# A nanobody against a charged helical surface

A surface that mixes charged and nonpolar side chains poses a double problem: a binder must cover the nonpolar patches while giving nearby charges either a partner or access to water. The largely helical site studied here, on bacterial 6-carboxy-5,6,7,8-tetrahydropterin synthase, set glutamates, arginines and a lysine among prolines, a leucine, a valine and a tryptophan.

Target sequence: MDIFRAFTFEAAHMLPEVPEGHKCRRLHGHSFRAEIHVTGPVDEKGWVMDFAEITQAWQPLHNVLDHHYLNEVEGLENPTSENIARWIWERLKPELPGLSKIALHETCEAGCIYEGE

Starting nanobody sequence: QVKLQESGGGLVQPGESLTLSCAVSVRGFSDYTLGWYRQAPGKQREMVASISTRDRTGYLDSVKGRFTVSRDNTKNTVKLQMNSLKPEDTAIYYCNAWTISYGRLRDYWGQGTQVTVSS

Here is the predicted structure of the unmutated complex.
Amino acid sequence: MDIFRAFTFEAAHMLPEVPEGHKCRRLHGHSFRAEIHVTGPVDEKGWVMDFAEITQAWQPLHNVLDHHYLNEVEGLENPTSENIARWIWERLKPELPGLSKIALHETCEAGCIYEGE
Amino acid sequence: QVKLQESGGGLVQPGESLTLSCAVSVRGFSDYTLGWYRQAPGKQREMVASISTRDRTGYLDSVKGRFTVSRDNTKNTVKLQMNSLKPEDTAIYYCNAWTISYGRLRDYWGQGTQVTVSS
Repeated sequence: MDIFRAFTFEAAHMLPEVPEGHKCRRLHGHSFRAEIHVTGPVDEKGWVMDFAEITQAWQPLHNVLDHHYLNEVEGLENPTSENIARWIWERLKPELPGLSKIALHETCEAGCIYEGE
Repeated sequence: QVKLQESGGGLVQPGESLTLSCAVSVRGFSDYTLGWYRQAPGKQREMVASISTRDRTGYLDSVKGRFTVSRDNTKNTVKLQMNSLKPEDTAIYYCNAWTISYGRLRDYWGQGTQVTVSS
């Protein structure tokens, strides 16, 4: 059984590895939306896990990301959707052993799905 | 100064075991999340095992059941017991320690230790 919670954060970034003239080479901001998916068996309460545990694991990451310039966050010097999703995974997996997917959206129409590989 | 020193790497035959150890010289070691990462030639670094401040553990699917991570908060060490080693486990293994306090990430890495499993 797979469950998820979604969180939003507001952050600025620039993509230093894109070609000159690309709009993402300039500093810009997004409302990012992250879906945190956890998989496992359903327990006696009918839960995979308490949603509050997902929120508790997210809160320190939220405090590092929200209203920050992502390029200054250690490990996010090139803050593509893919690298942000991987960075989130690596910091949630220790607290959430059943973590199965990060879906990160920078826009309504674009995002990254990361499953630990 | 924070230092992470890995030890226990080496050359082994398929099916053998190794224990990696990492000594972490940091104040407040029990507040750090610890992990083992590996990087094989031509591949991206991947998280192999992690252990939280509450002793929760996570593993890469391909090592589940073969590798065990543990921590000792009195010796400031994290270990990776690697059993049933395969040639595909050949990589440089890195120790990692991180914590977040007041919105500030502190993230530290060791120099790495080579593990080679002969084919």

All structures and binding outcomes were computed, and none was tested by experiment. Numbering runs sequentially along each chain rather than by an antibody scheme.

In the starting model, the nanobody's framework residues Y37, R45 and M47 met target E90. Its T33, in the first binding loop (CDR1), and S50 and S52, in CDR2, lay against target P94, while its S52, R54 and R56 engaged target E95. In CDR3, W98 rested on target R91, and I100 on target P60, L61 and V64. Each variant was compared with its parent, the best design up to that point, and all mutated positions belong to the nanobody.

## CDR2 and CDR3 across the helices

For the variant with T to R at position 57, S to T at position 101 and D to Q at position 107, predicted binding strength grew. Binder D107 had formed a salt bridge with target R91, but sat close to the like charge of target E74. Neutral Q107 still lay against E74 and hydrogen-bonded to R91. Position 57 only grazed the target and position 101 made no lasting contact, so relief of repulsion was a plausible cause, though not an isolated one. All three mutations were carried forward.

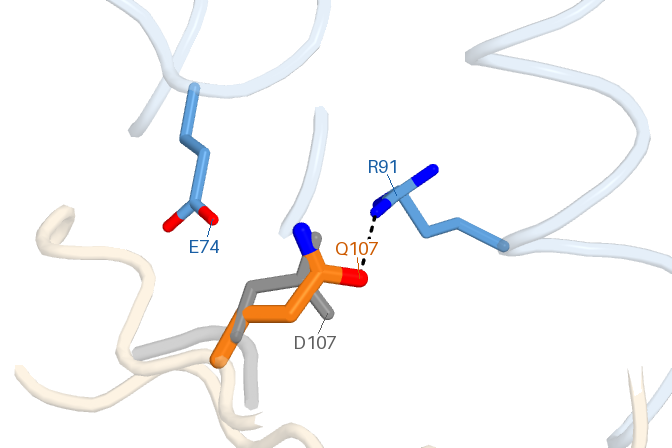
D to Q at position 107 beside target E74 and R91, with the old side chain gray, the new one orange and target residues blue. Here and below, any dashes link polar atoms that lie close in one sampled model; the discussion ignores those that don't recur across predictions.

Together, S to R at position 52, R to K at position 56 and I to N at position 100 were predicted to make the binder stick far less tightly. No reliable bound arrangement emerged, so the new contacts were unknown. The mutations disturbed both the hydrogen bonding to target E95 and the nonpolar cover over target P60, L61 and V64, and the parent was kept.

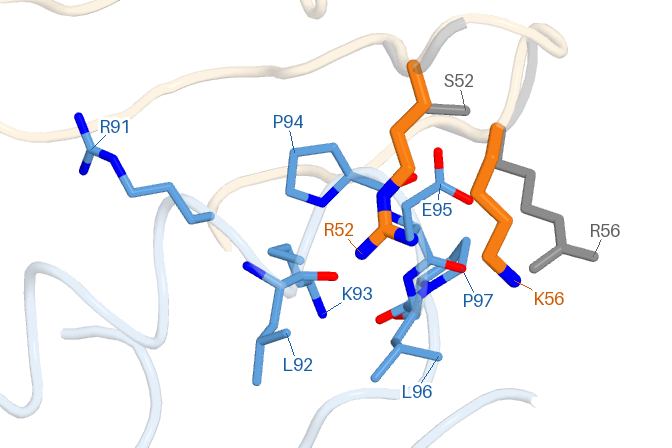
S to R at position 52 and R to K at position 56, laid onto the parent's pose near target P94, E95 and P97.

With S to G at position 50, computed binding strength was higher than for the parent. Serine had pressed against target P94. Glycine hardly reached it, but binder M47 now settled against that proline. Removing the side chain may have let the surrounding surface fit more closely. This variant became the parent.

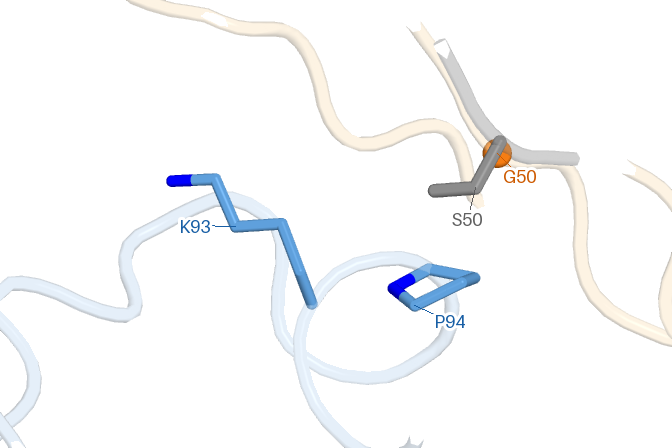
S to G at position 50 beside target K93 and P94.

For the variant with R to M at position 57, I to L at position 100 and L to I at position 105, predicted binding strength shrank sharply. Binder L100 kept target P60 but lost L61 and V64, whereas I105 sat more firmly on target W87 and R91, and position 57 remained marginal. Leucine branches farther from the backbone than isoleucine and may have fitted the patch poorly, although that mutation was never tested alone.

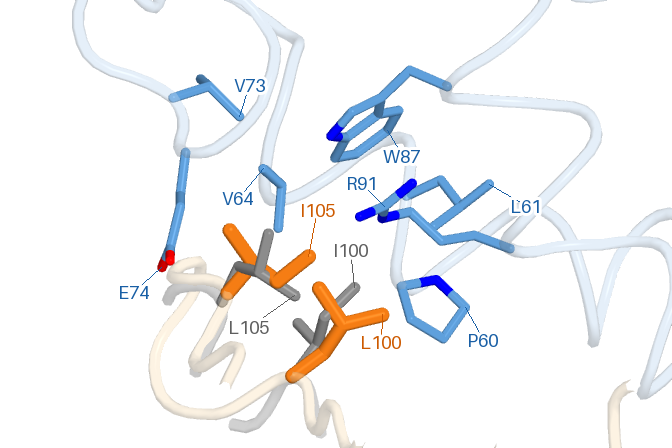
L to I at position 105 and I to L at position 100, near target P60, L61, V64, W87 and R91.

Combining S to Y at position 52, R to K at position 57 and Y to F at position 59 made the modelled binder hold much less tightly. It could not be placed on the target with confidence. In the parent, R57 and Y59 had only brushed the target, while S52 fitted against target P94 and E95, which made the bulky ring at position 52 the likeliest cause.

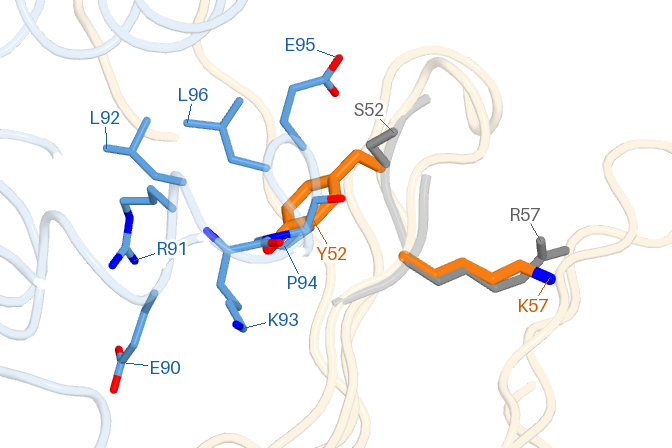
S to Y at position 52 and R to K at position 57, laid onto the parent's pose near target K93, P94 and E95.

With G to S at position 50, R to T at position 57 and Q to D at position 107, expected binding strength was far lower than for the parent. These reversions left only T101 from the earlier mutations. Binder D107 regained its salt bridge to target R91 and made a backbone hydrogen bond with target E74, but again faced that glutamate's charge. With S50 back against target P94, binder M47 lost its contact there. The hydrogen bond from binder Y37 to target E90 and the salt bridge from binder R54 to target E53 also disappeared. T101 alone apparently could not sustain the gains.

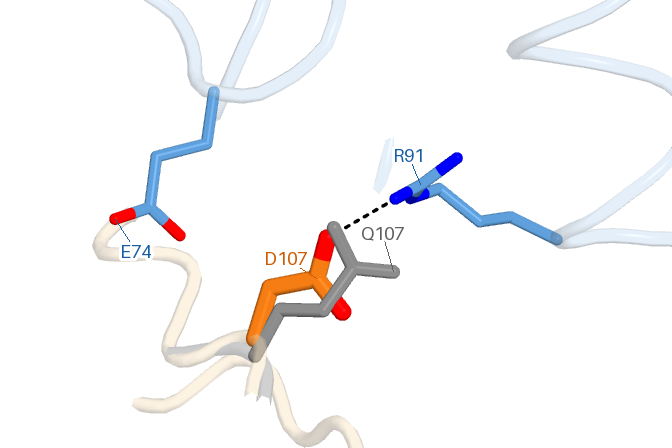
Q to D at position 107 beside target E74 and R91.

## The CDR2 edge beside target E95

For the variant with only S to R at position 52, predicted binding strength fell steeply. Serine had nestled against target P94 and hydrogen-bonded to target E95, whereas arginine gave no dependable pose. A positive charge might seem suited to a neighbouring glutamate, but there was probably too little room for so long a side chain. This mutation could by itself have accounted for the earlier loss in which it took part.

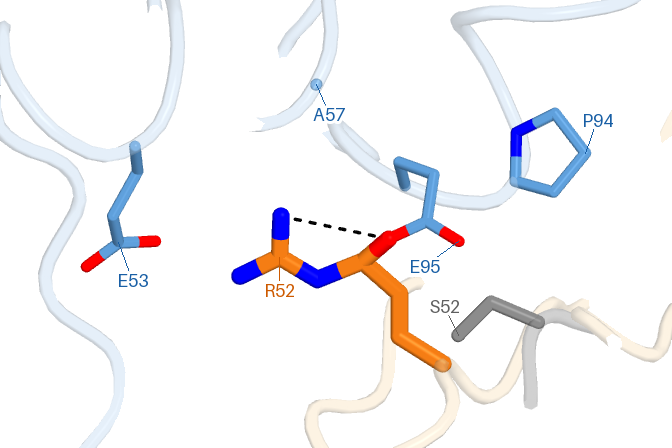
S to R at position 52 with target E53, A57, P94 and E95.

S to Q at position 52, I to V at position 100 and R to H at position 104 together loosened the predicted grip greatly. Again the binding geometry was unresolved. Glutamine can form hydrogen bonds but needs more space than serine, consistent with crowding at position 52. The shorter valine might also have covered target P60, L61 and V64 less well, and the three effects could not be separated.

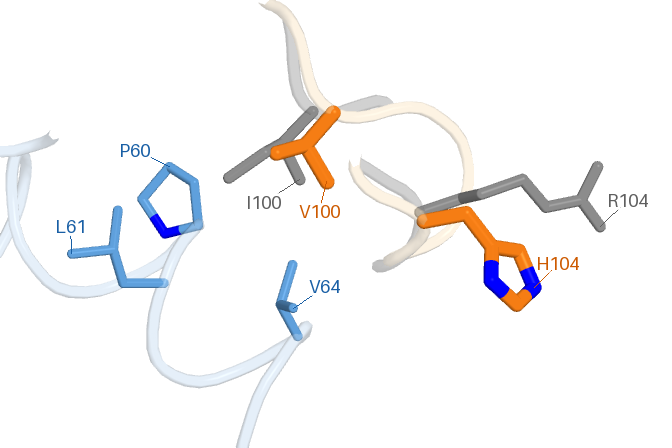
I to V at position 100 and R to H at position 104, laid onto the parent's pose by target P60, L61 and V64.

With R to S at position 56, computed binding strength was about level with the parent's. Arginine had formed salt bridges with target E53 and E95 and lain against target P97. Serine gave these up, but kept a hydrogen bond to the target backbone at E95 and added one at P94. Either that compensated, or the salt bridges were worth little, as is common where water competes for them. The parent retained R56.

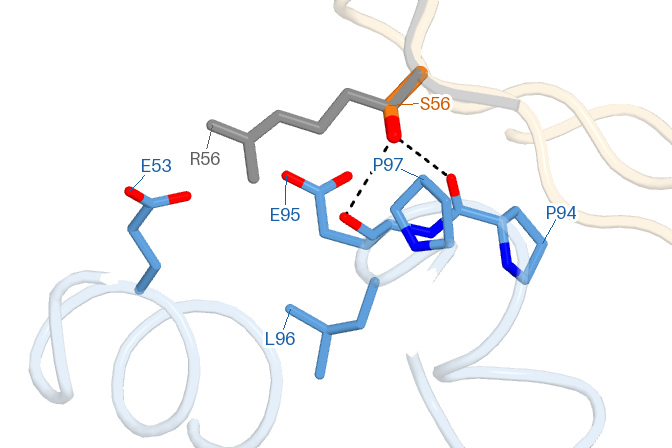
R to S at position 56 near target E53, P94, E95 and P97.

For the variant with R to Y at position 56, predicted binding strength dropped greatly. Tyrosine lay against target E95 and P97 without the salt bridges or backbone hydrogen bond, and binder S52 lost its own hydrogen bond to E95. A new contact between binder L60 and target E117 did not make up for this. Since serine had been tolerated, disruption by the rigid ring seemed a better explanation than loss of charge.

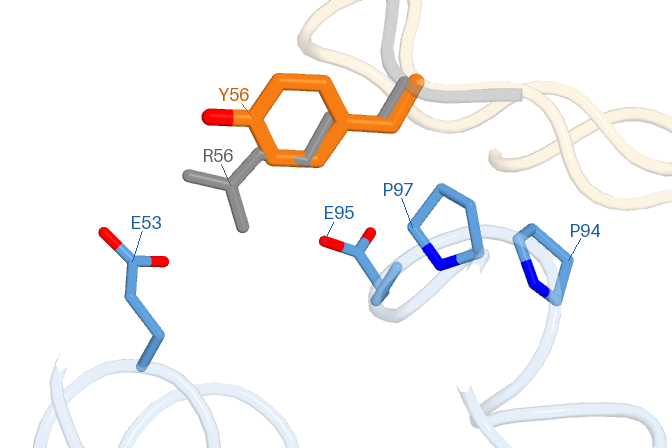
R to Y at position 56 near target E53, P94, E95 and P97.

## Along the CDR3 loop

R to T at position 57, T to N at position 99 and G to S at position 103 made the modelled binder stick less tightly. Binder S103 gained contact with target N63, including a hydrogen bond to its backbone, while position 57 stayed peripheral and position 99 had no steady partner. These contacts did not explain the decline.

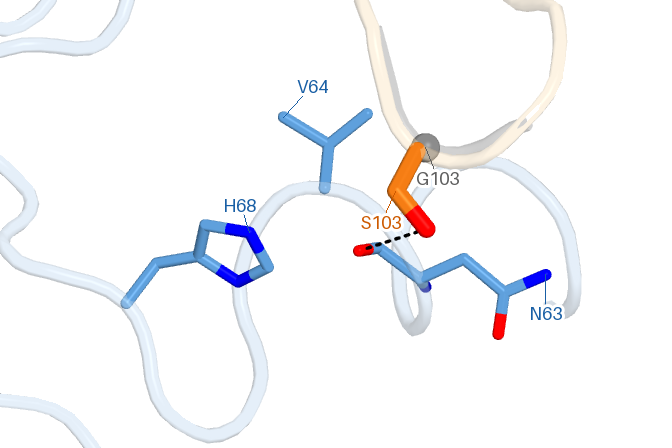
G to S at position 103 near target N63, V64 and H68.

With R to L at position 104, expected binding strength roughly matched the parent's. Arginine had only skimmed target V64, and leucine made no persistent contact, so this side chain probably contributed little. The mutation was not adopted.

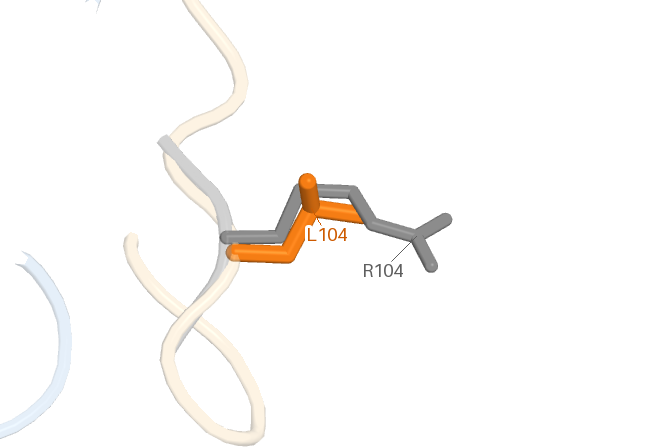
R to L at position 104, with no target residue near enough to be drawn.

For the variant with R to K at position 56, W to E at position 98 and I to K at position 100, predicted binding strength shrank drastically. No trustworthy pose was found. In the parent, W98 had lain against target R91 and I100 against the nonpolar patch. Charges at those positions would be costly to strip of water and would replace useful packing surface, though neither mutation was examined separately.

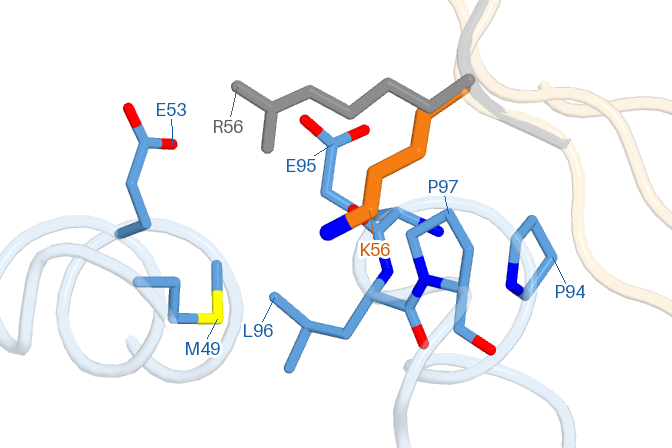
R to K at position 56, laid onto the parent's pose near target E53, P94, E95 and P97.

## Around target E53, P94 and E95

On its own, R to K at position 56 left the binder predicted to stick much as before. Lysine kept the salt bridge to target E53 and the packing against target E95 and P97, although its polar links to E95 were gone and binder R54 lost its bridge to E53. This tolerance pointed to the CDR3 mutations as the source of the preceding loss. The parent was unchanged.

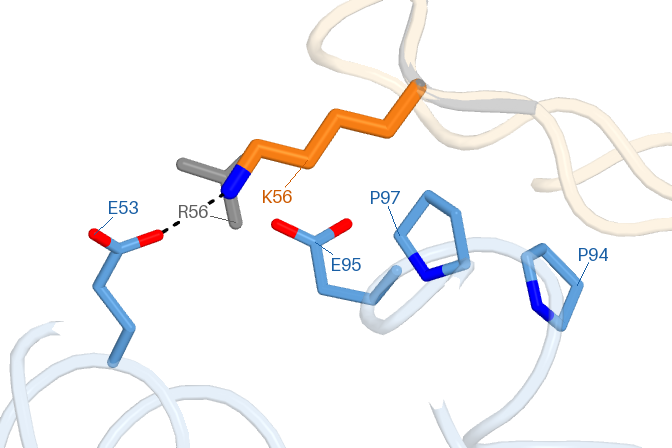
R to K at position 56 beside target E53, P94, E95 and P97.

With I to H at position 51, computed binding strength stayed close to the parent's. Both side chains made only glancing contact with target P94, which may explain why such different chemistry mattered so little. I51 was retained.

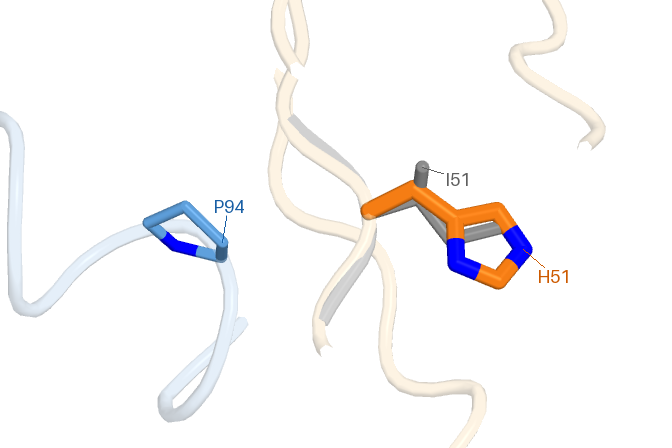
I to H at position 51 near target P94.

For the variant with S to K at position 52, Y to K at position 59 and I to L at position 100, predicted binding strength fell a long way. The model offered no credible placement. Lysine was another large replacement for the serine beside target P94 and E95, and L100 had appeared in an earlier weakened variant. Either could have contributed, as could the loss of binder Y59, which had lightly touched target K93.

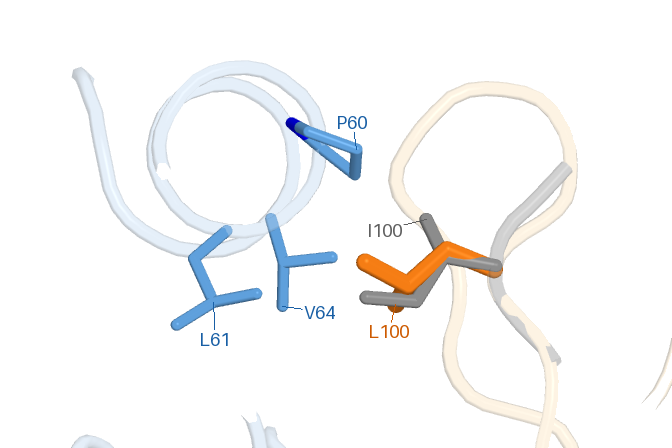
I to L at position 100, laid onto the parent's pose by target P60, L61 and V64.

R to H at position 54 left the modelled binder holding about as tightly as before. Arginine's salt bridges to target E53 and E95 gave way to a hydrogen bond and packing against E95, and binder L60 gained contact with target E117. A polar partner for E95 seemed sufficient here, but the mutation was not carried forward.

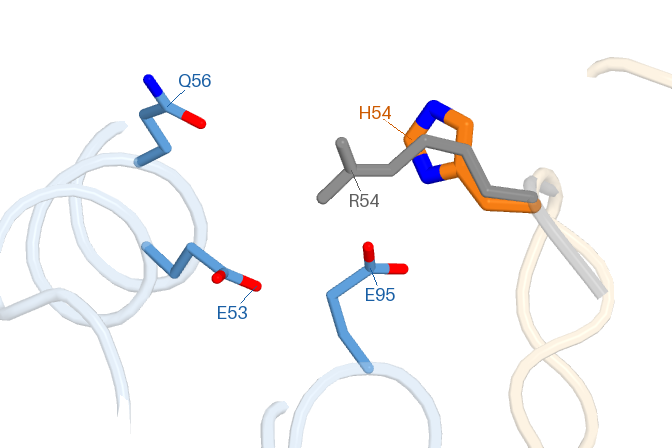
R to H at position 54 near target E53, Q56 and E95.

With G to S at position 50, R to S at position 57 and Q to D at position 107, expected binding strength was lower than for the parent. Binder S50 again met target P94 while binder M47 lost it, and D107 again paired with target R91 at the price of approaching target E74. The decline was smaller than with threonine at position 57, a difference that the faint contacts there did not explain.

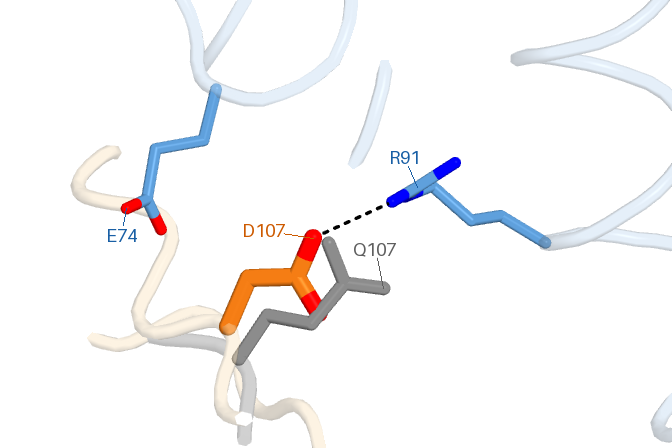
Q to D at position 107 with target E74 and R91.

## The whole interface

The best design overall carried S to G at position 50, T to R at position 57, S to T at position 101 and D to Q at position 107. It was predicted to bind far better than the starting nanobody, with a confidently modelled interface.

Final sequence: QVKLQESGGGLVQPGESLTLSCAVSVRGFSDYTLGWYRQAPGKQREMVAGISTRDRRGYLDSVKGRFTVSRDNTKNTVKLQMNSLKPEDTAIYYCNAWTITYGRLRQYWGQGTQVTVSS

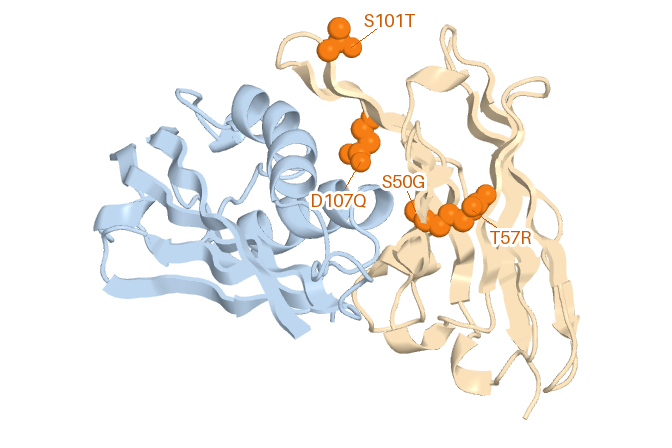
The final complex, with the target pale blue, the binder pale orange and the side chains that differ from the start as orange spheres.

The predictions favored a close fit around target P94 and E95. On the binder, that meant glycine at position 50, the only improvement shown by a single mutation, with T33 and M47 against the proline and a small, hydrogen-bonding serine at position 52. Binder positions 54 and 56 suited polar side chains facing target E53 and E95. Arginine served at both, but histidine at 54, or serine or lysine at 56, did about as well.

In CDR3, the favored design kept tryptophan at position 98 against target R91, isoleucine at position 100 across target P60, L61 and V64, and neutral glutamine at position 107 between target E74 and R91, although the evidence for each came from combined mutations. Framework contacts from binder Y37, Q44 and R45 to target E90 and R86 completed the interface and were never varied. The predictions argued most directly against a large side chain at position 52 and tyrosine at position 56, and more tentatively against aspartate at position 107 and against charged or reshaped side chains at positions 98 and 100.